Student: The target is putative xanthine dehydrogenase subunit A.

Target sequence: MRDILPEIEQWLAEGEEIALATVVRTAGSSPRPVGAKMAVTRSGRMAGSVSGGCVEGAVFEVALQVLESGRPQLVQYGISDEMAWDVGLSCGGVIDVFVEPLVRRG

Starting nanobody, numbered sequentially along its chain: EVQLVESGGGLVQPGGSLTLSCAASGFTESPSWMAWYRQAPGKKRELVAGILKTGPTNYMDSVKGRFTISRDNAKNSVYLQMNSLRAEDTAVYYCAANPKPYSGKMYWGQGTLVTVSS

In silico complex, binder last:
């Protein structure tokens, strides 16, 4: 959270609509720990990461849906690493990601 | 067999421009999401820009306004126009595609090197 807070504060000051994705559960190998966050604006700005590259596109699509509907979603991703390279990206396992609109209430 | 092939990398001066291209083959339908990632020496891979089949794009803040992602769904190709290049943009750039957003399955290219000399 602290690593993306400056971006979030800037975007809020600019009037952006923000969705916040949080890793809430992991099973098996996961590139990011529980509590890892990614923030996405409707205009397409991103900060942070939930998977180190494995499912960020899927989370972006869910984030846009959440901003459109106003309703949070809990989604589960199986992560696999079918790659042409030998790598430092570890994508094995399962993560649960909670995606919610970042709004002020009251 | 799914293949992603990048091209367009090279050596460029600061302030210069490059266009990266990626041709995807072996998909039965246009991938839901295509993107460019990069990995600098000693650093973790990071998402640079992504684009959904339906049009929406995203960018990391440090490249927004300088880089433009686009795609041609008929050709299953994705492009990255990189302008105002800086030394910190030096990295291997990887094309990536996810045919279905909820599967977690990502396909990767071999990478193309971009070097911005200072």
């Amino acid at each position: 959270m602290r690593d993306i807070l400056p971006e979030i504060e800037q975007w809020l000051a600019e009037g952006e609509e923000i969705a916040l994705a949080t890793v809430v559960r992991t099973a098996g190998s996961s590139p990011r720990p529980v509590g890892a966050k990614m923030a996405v604006t409707r205009s397409g700005r991103m900060a942070g990461s939930v998977s180190g590259g494995c499912v960020e596109g899927a989370v972006f699509e869910v984030a846009l849906q959440v901003l459109e509907s106003g309703r949070p979603q809990l989604v589960q991703y199986g992560i696999s690493d079918e790659m042409a390279w030998d790598v430092g990206l570890s994508c094995g396992g399962v993560i649960d990601v909670f995606v919610e609109p970042l709004v002020r209430r009251g | 067999e799914v293949q992603l092939v990048e091209s367009g990398g090279g050596l460029v001066q600061p302030g210069g421009s490059l266009t990266l291209s990626c041709a995807a083959s072996g998909f039965t339908e246009s991938p839901s999401w295509m993107a460019w990632y990069r990995q600098a020496p000693g650093k973790k891979r990071e998402l640079v820009a992504g684009i959904l089949k339906t049009g929406p794009t995203n960018y990391m803040d440090s490249v927004k306004g300088r880089f433009t992602i686009s795609r041609d769904n008929a050709k299953n190709s994705v492009y990255l126009q990189m302008n105002s290049l800086r030394a910190e943009d030096t990295a291997v750039y990887y094309c990536a595609a996810n045919p279905k957003p909820y599967s977690g399955k990502m396909y990767w290219g071999q990478g193309t090197l971009v070097t911005v000399s200072s």

Tutor: Every structure and binding effect here is computed rather than measured.

Student: The first design changes the binder's tryptophan 33 to phenylalanine and proline 56 to histidine. What happens?

Tutor: Predicted affinity falls. Trp33, in CDR1, originally rests against target Gly57, and Pro56, in CDR2, against target Phe60 and Leu64. With both replaced, the model cannot place the binder reliably, and neither replacement can be blamed alone. The starting design stays.

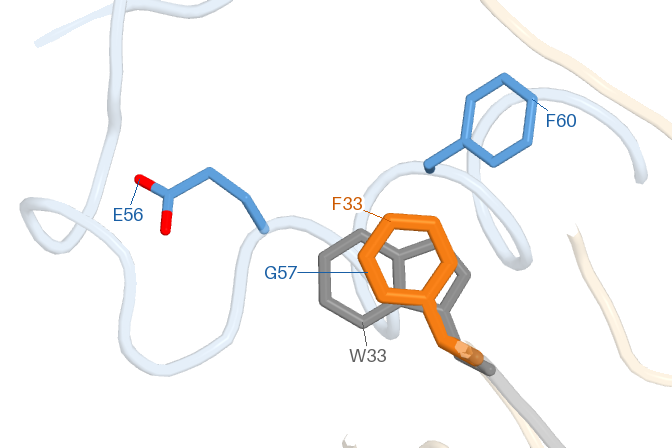
Tryptophan 33 to phenylalanine, with the old side chain gray, the new one orange, and target Glu56, Gly57 and Phe60 blue. Each close-up shows one of several predicted models, with close polar atoms joined by dashes; a bond that most other predictions lack is treated as absent in the text.

Student: What about asparagine 58 to isoleucine together with methionine 106 to valine?

Tutor: Predicted affinity rises sharply, making this the best design so far. In CDR2, Ile58 keeps asparagine's contacts with target Gly44, Met46 and Phe60 and adds Val40. In CDR3, Met106 only grazes the target, whereas Val106 sits against target Cys54 and makes a backbone hydrogen bond to Ser90. Binder Tyr37 also gains a hydrogen bond to target Glu56. Isoleucine plausibly suits its largely nonpolar patch better than an amide does, but the credit belongs to the pair, and both carry forward.

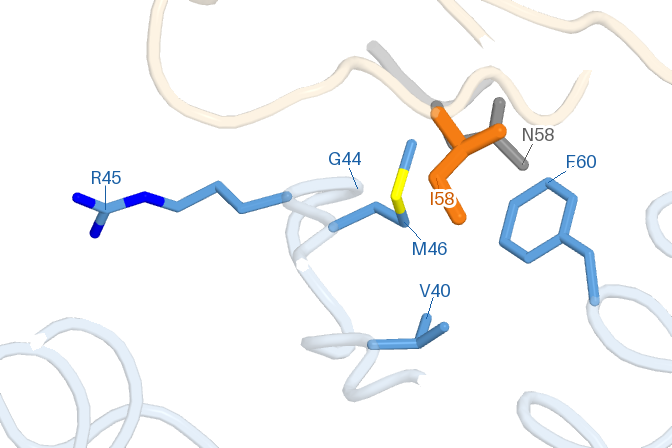
Asparagine 58 to isoleucine, with target Val40, Gly44, Arg45, Met46 and Phe60.

Student: On that background, how does tyrosine 102 to asparagine fare?

Tutor: Predicted affinity is about the same, so tyrosine stays. Its ring, in CDR3, lies against target Ala58 and Val75, while the smaller asparagine only brushes Ala58 and Tyr77. Binder Gly104 also loses a backbone hydrogen bond to target Tyr77. These contacts seem to contribute little in this design.

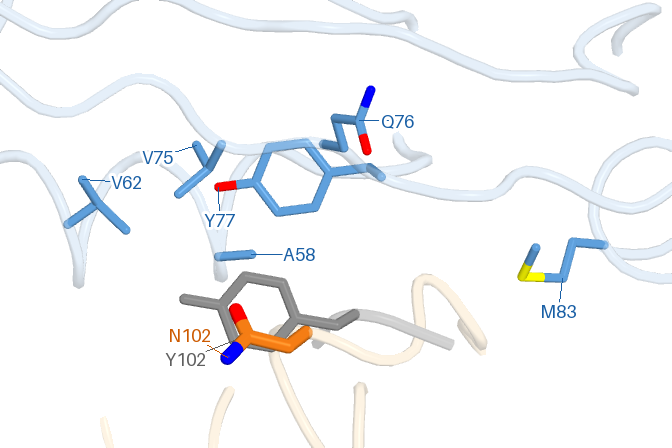
Tyrosine 102 to asparagine, with target residues including Ala58, Val75 and Tyr77.

Student: And isoleucine 58 to arginine?

Tutor: That design is far less likely to bind, by the model, and isoleucine remains. Its contacts with target Val40, Gly44, Met46 and Phe60 give way to an uncertain binding arrangement. A long, charged side chain is probably hard to bury in that nonpolar patch.

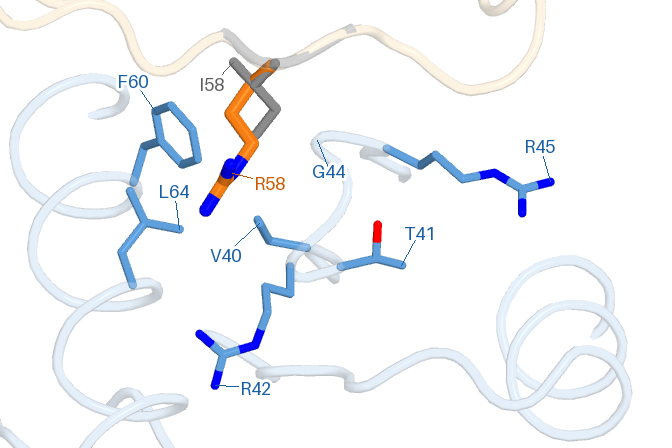
Isoleucine 58 to arginine, laid onto the earlier design's pose near target Val40, Gly44 and Phe60.

Student: Suppose threonine 57 goes to tyrosine and isoleucine 58 to phenylalanine.

Tutor: Predicted affinity falls steeply, and neither is kept. Binder Thr57 has only glancing contact with target Gly44 and Phe60, while Ile58 is well seated. With two rings there, no dependable complex emerges. Crowding is a reasonable guess, though either replacement could be responsible.

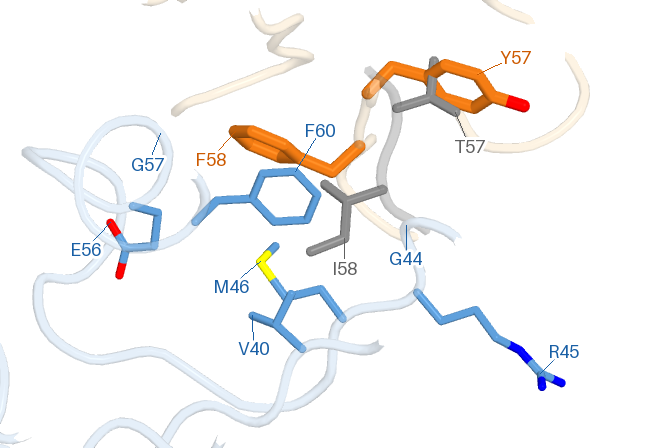
Threonine 57 to tyrosine and isoleucine 58 to phenylalanine, near target Val40, Gly44, Met46 and Phe60.

Student: What does proline 56 to tyrosine do?

Tutor: By the model, binding becomes much less likely, so proline stays. It nestles against Phe60 and Leu64 on a target helix, whereas the tyrosine design has no clear placement. A bulky, rigid aromatic ring may fit poorly there, even beside hydrophobic partners.

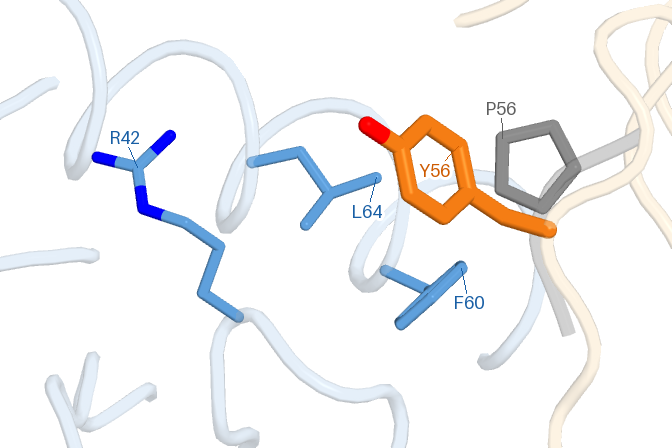
Proline 56 to tyrosine, with target Arg42, Phe60 and Leu64.

Student: How about tryptophan 33 to glutamine?

Tutor: There is a large fall in predicted affinity, and tryptophan is retained. In the best design so far it covers target Glu56 and Gly57; with glutamine, the binder's position is uncertain. Glycine leaves a helix's backbone exposed, and a broad, flat indole probably covers that surface better than a smaller side chain can.

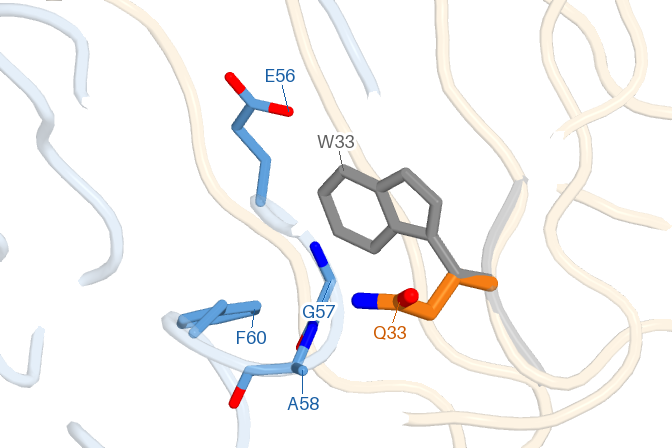
Tryptophan 33 to glutamine, laid onto the earlier design's pose with target Glu56, Gly57, Ala58 and Phe60.

Student: What comes of proline 101 to leucine?

Tutor: Predicted affinity rises, and this becomes the best design so far. In CDR3, proline meets only target Ala58, while leucine spans Gly57, Ala58 and Glu61. Binder Asn98 gains a hydrogen bond to the backbone of target Cys54, and binder Tyr102 gains one to target Glu61 plus contact with Tyr77, although binder Gly104 loses its bond to that tyrosine. Leucine's reach likely helps, and removing proline may let the loop settle differently.

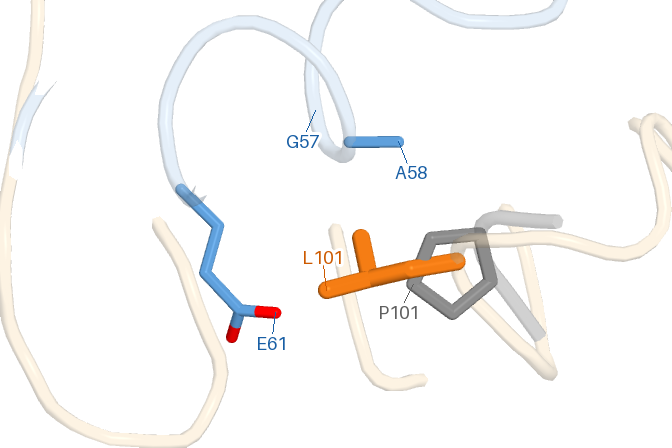
Proline 101 to leucine, with target Gly57, Ala58 and Glu61.

Student: And then leucine 101 to tyrosine?

Tutor: The model finds this less likely to bind, so leucine stays. Tyrosine touches the same target residues, Gly57, Ala58 and Glu61, but its binder neighbor Tyr102 loses the hydrogen bond to target Glu61. The larger ring may disturb that neighbor without reaching any new partner.

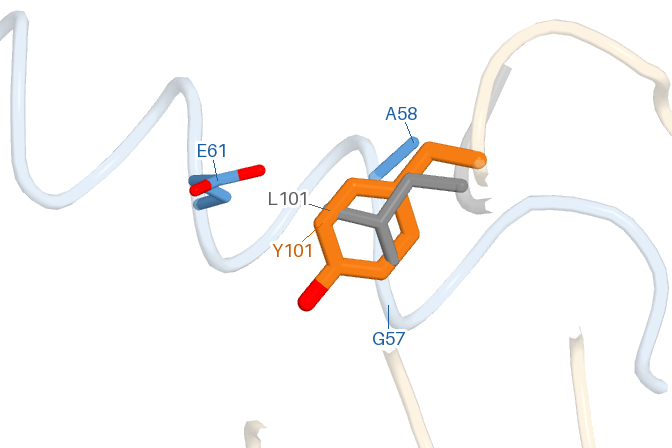
Leucine 101 to tyrosine, with target Gly57, Ala58 and Glu61.

Student: What if tyrosine 102 changes to lysine?

Tutor: Predicted affinity holds roughly level, and the replacement is not adopted. Tyrosine contacts target Ala58, Val62 and Tyr77 and bonds to Glu61; lysine merely skims Tyr77. Elsewhere, binder Tyr37 settles against target Glu56, and binder Arg45 gains a backbone hydrogen bond to target Arg32. Those gains may offset the loss.

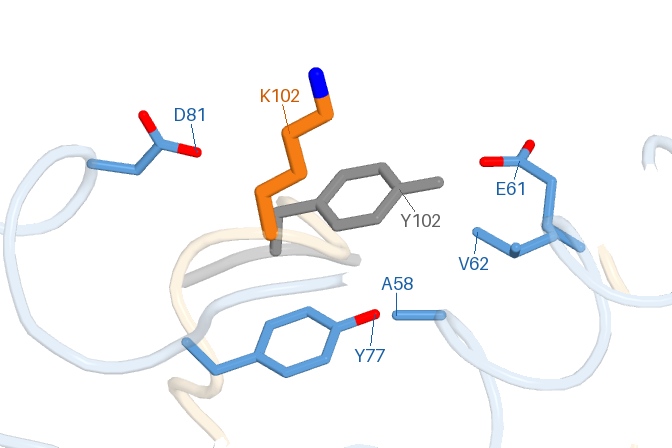
Tyrosine 102 to lysine, with target Ala58, Glu61, Val62, Tyr77 and Asp81.

Student: How does glutamate 29 to phenylalanine turn out?

Tutor: Predicted affinity falls a long way, so glutamate remains. This CDR1 residue has no lasting contact with the target, yet with phenylalanine the model finds no convincing complex. The contacts do not explain this result.

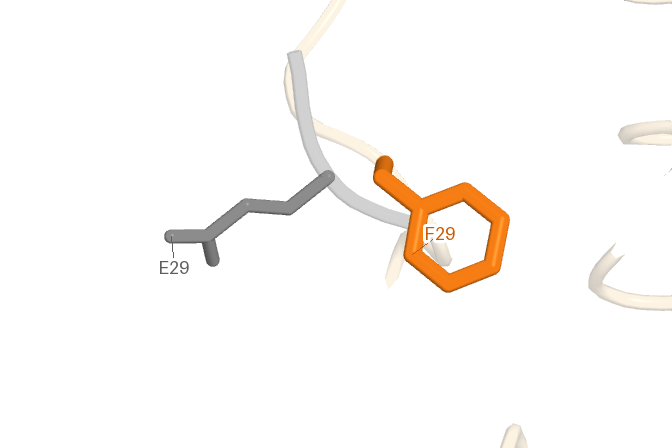
Glutamate 29 to phenylalanine, laid onto the earlier design's pose, with no target residue close enough to draw.

Student: What about tyrosine 59 to alanine?

Tutor: It is about as likely to bind, by the model, and the best design so far stands. With either residue, this CDR2 position forms backbone-to-backbone hydrogen bonds with target Gly44 and Met46, which presumably explains why the ring is dispensable. Binder Tyr37 and Arg45 again pick up their contacts with target Glu56 and Arg32.

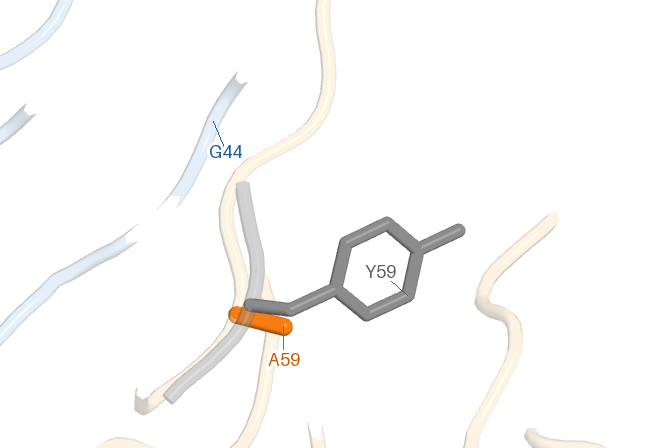
Tyrosine 59 to alanine, with target Gly44.

Student: And proline 56 to arginine?

Tutor: Predicted affinity rises, giving a new best design so far. Arginine preserves proline's contacts with target Phe60 and Leu64 and adds a hydrogen bond to the backbone of target Arg42. Unlike tyrosine's ring, its slender, flexible stem can probably follow the nonpolar surface while its tip reaches a carbonyl. The same Tyr37 and Arg45 contacts appear on the binder, and its Asn98 gains a bond to the backbone of target Gly53, while binder Tyr102 loses contact with target Tyr77.

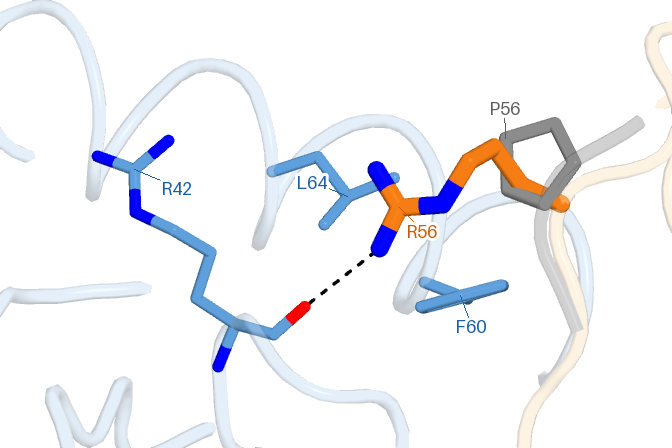
Proline 56 to arginine, with target Arg42, Phe60 and Leu64.

Student: With that arginine in place, what does serine 103 to tryptophan do?

Tutor: Predicted affinity hardly moves, and serine stays. Both residues make only faint contact from CDR3 with target Tyr77 and Gly78, so the extra bulk apparently finds nothing to grip. Binder Arg45 gains a hydrogen bond to the backbone of target Gly52, without evident benefit.

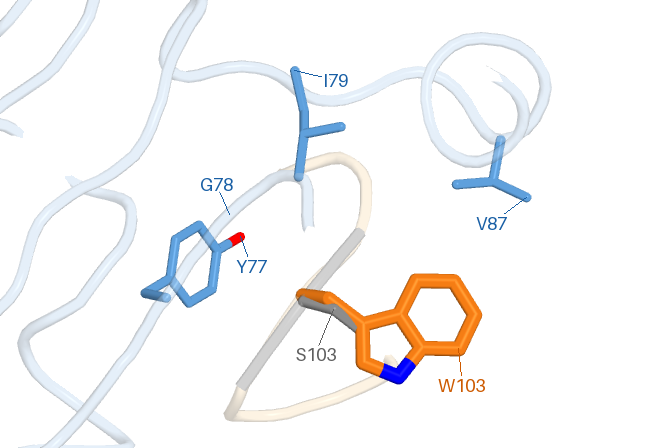
Serine 103 to tryptophan, with target Tyr77, Gly78, Ile79 and Val87.

Student: How does tyrosine 59 to isoleucine compare?

Tutor: Binding is less likely, by the model, so tyrosine is kept. The backbone bonds to target Gly44 and Met46 survive, but binder Met60 loses contact with target Met46, and binder Lys64 and Asn98 lose their hydrogen bonds to the target backbone at Ser43 and Gly53. Since alanine is tolerated in an earlier design, the trouble may be isoleucine's branched shape shifting its neighbors, more than the missing ring.

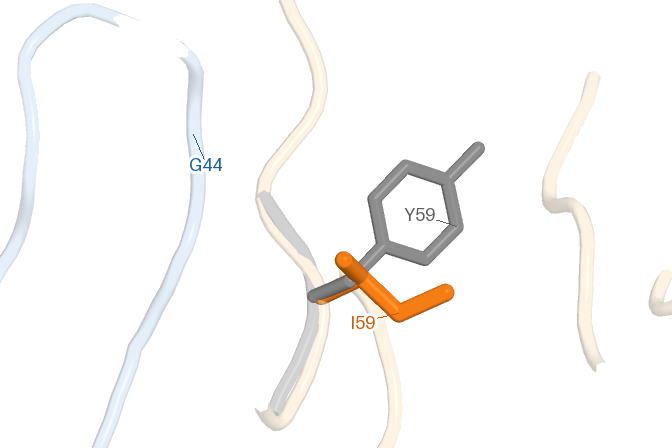
Tyrosine 59 to isoleucine, with target Gly44.

Student: What follows from asparagine 98 to histidine?

Tutor: Predicted affinity is essentially unchanged, and asparagine remains. From CDR3, it hydrogen-bonds to the backbone of target Gly53 and Cys54. Histidine keeps the first bond and leans against Cys54 in place of the second, seemingly an even trade.

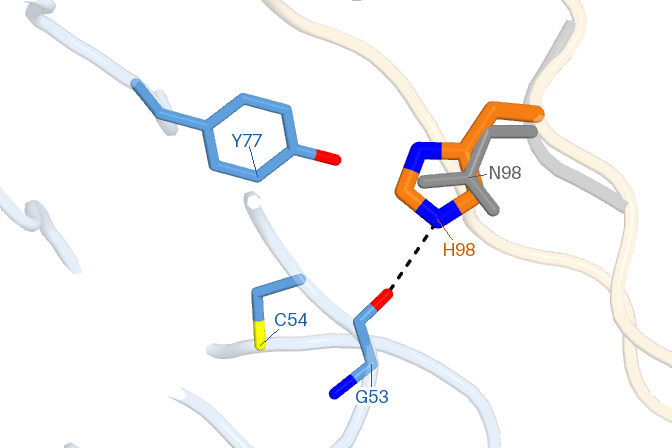
Asparagine 98 to histidine, with target Gly53, Cys54 and Tyr77.

Student: What does tyrosine 102 to asparagine do now that the binder has Leu101 and Arg56?

Tutor: Here predicted affinity falls, and tyrosine stays. It now contacts target Ala58, Val62 and Val75 and bonds to Glu61, whereas asparagine scarcely reaches Tyr77. Binder Tyr37 and Leu52 also lose their packing against target Glu56 and Glu61, and binder Asn98 its bond to target Gly53. A replacement that is neutral earlier may cost more once the ring supports a wider network.

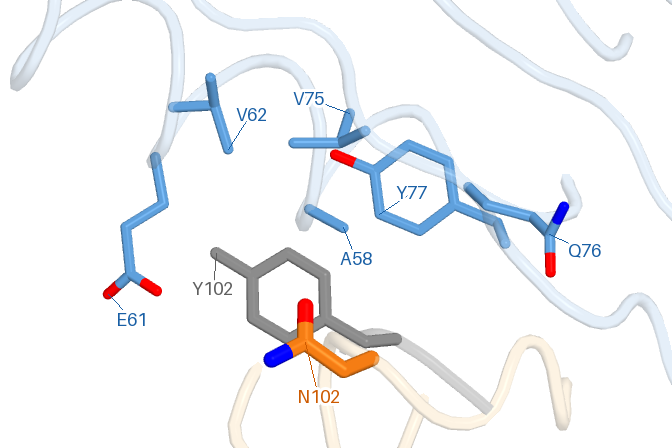
Tyrosine 102 to asparagine, with target residues including Ala58, Glu61, Val62, Val75 and Tyr77.

Student: Which design is best overall?

Tutor: The one combining asparagine 58 to isoleucine, methionine 106 to valine, proline 101 to leucine and proline 56 to arginine. By the model, it is far more likely to bind than the starting nanobody, and its interface is predicted with confidence.

Final sequence: EVQLVESGGGLVQPGGSLTLSCAASGFTESPSWMAWYRQAPGKKRELVAGILKTGRTIYMDSVKGRFTISRDNAKNSVYLQMNSLRAEDTAVYYCAANPKLYSGKVYWGQGTLVTVSS

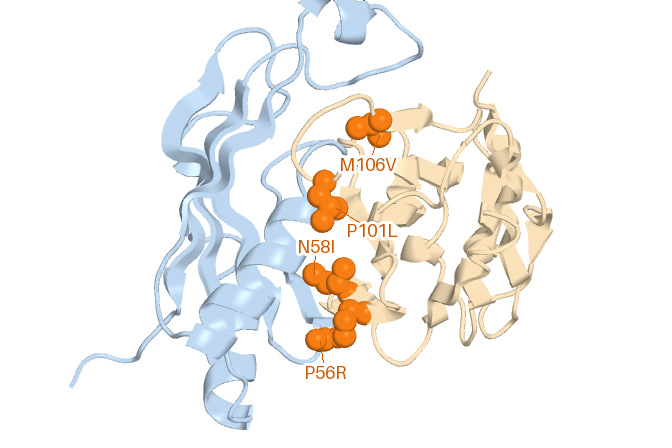
The whole final complex, with the target pale blue, the binder pale orange and the side chains that differ from the start as orange spheres.

Student: So what does this target want from a binder?

Tutor: The predictions favor close coverage of the target helix from Glu56 to Leu64 and the neighboring patch at Val40 and Met46. On the binder, that means a broad tryptophan at 33, a compact hydrophobic isoleucine at 58, leucine at 101, and a flexible arginine at 56 that both covers nonpolar surface and reaches the target backbone. Valine at 106 accompanies these, though its own contribution is never isolated. Tyrosine at 102 matters in some settings and little in others.

They also favor preserving hydrogen bonds to the target backbone, through the main chain at binder position 59 and a polar side chain at 98. They disfavor tyrosine at 56 or 101, arginine at 58, paired aromatics at 57 and 58, glutamine at 33, isoleucine at 59 and phenylalanine at 29. Added size seems to help only where its shape fits and it reaches a new partner on the target.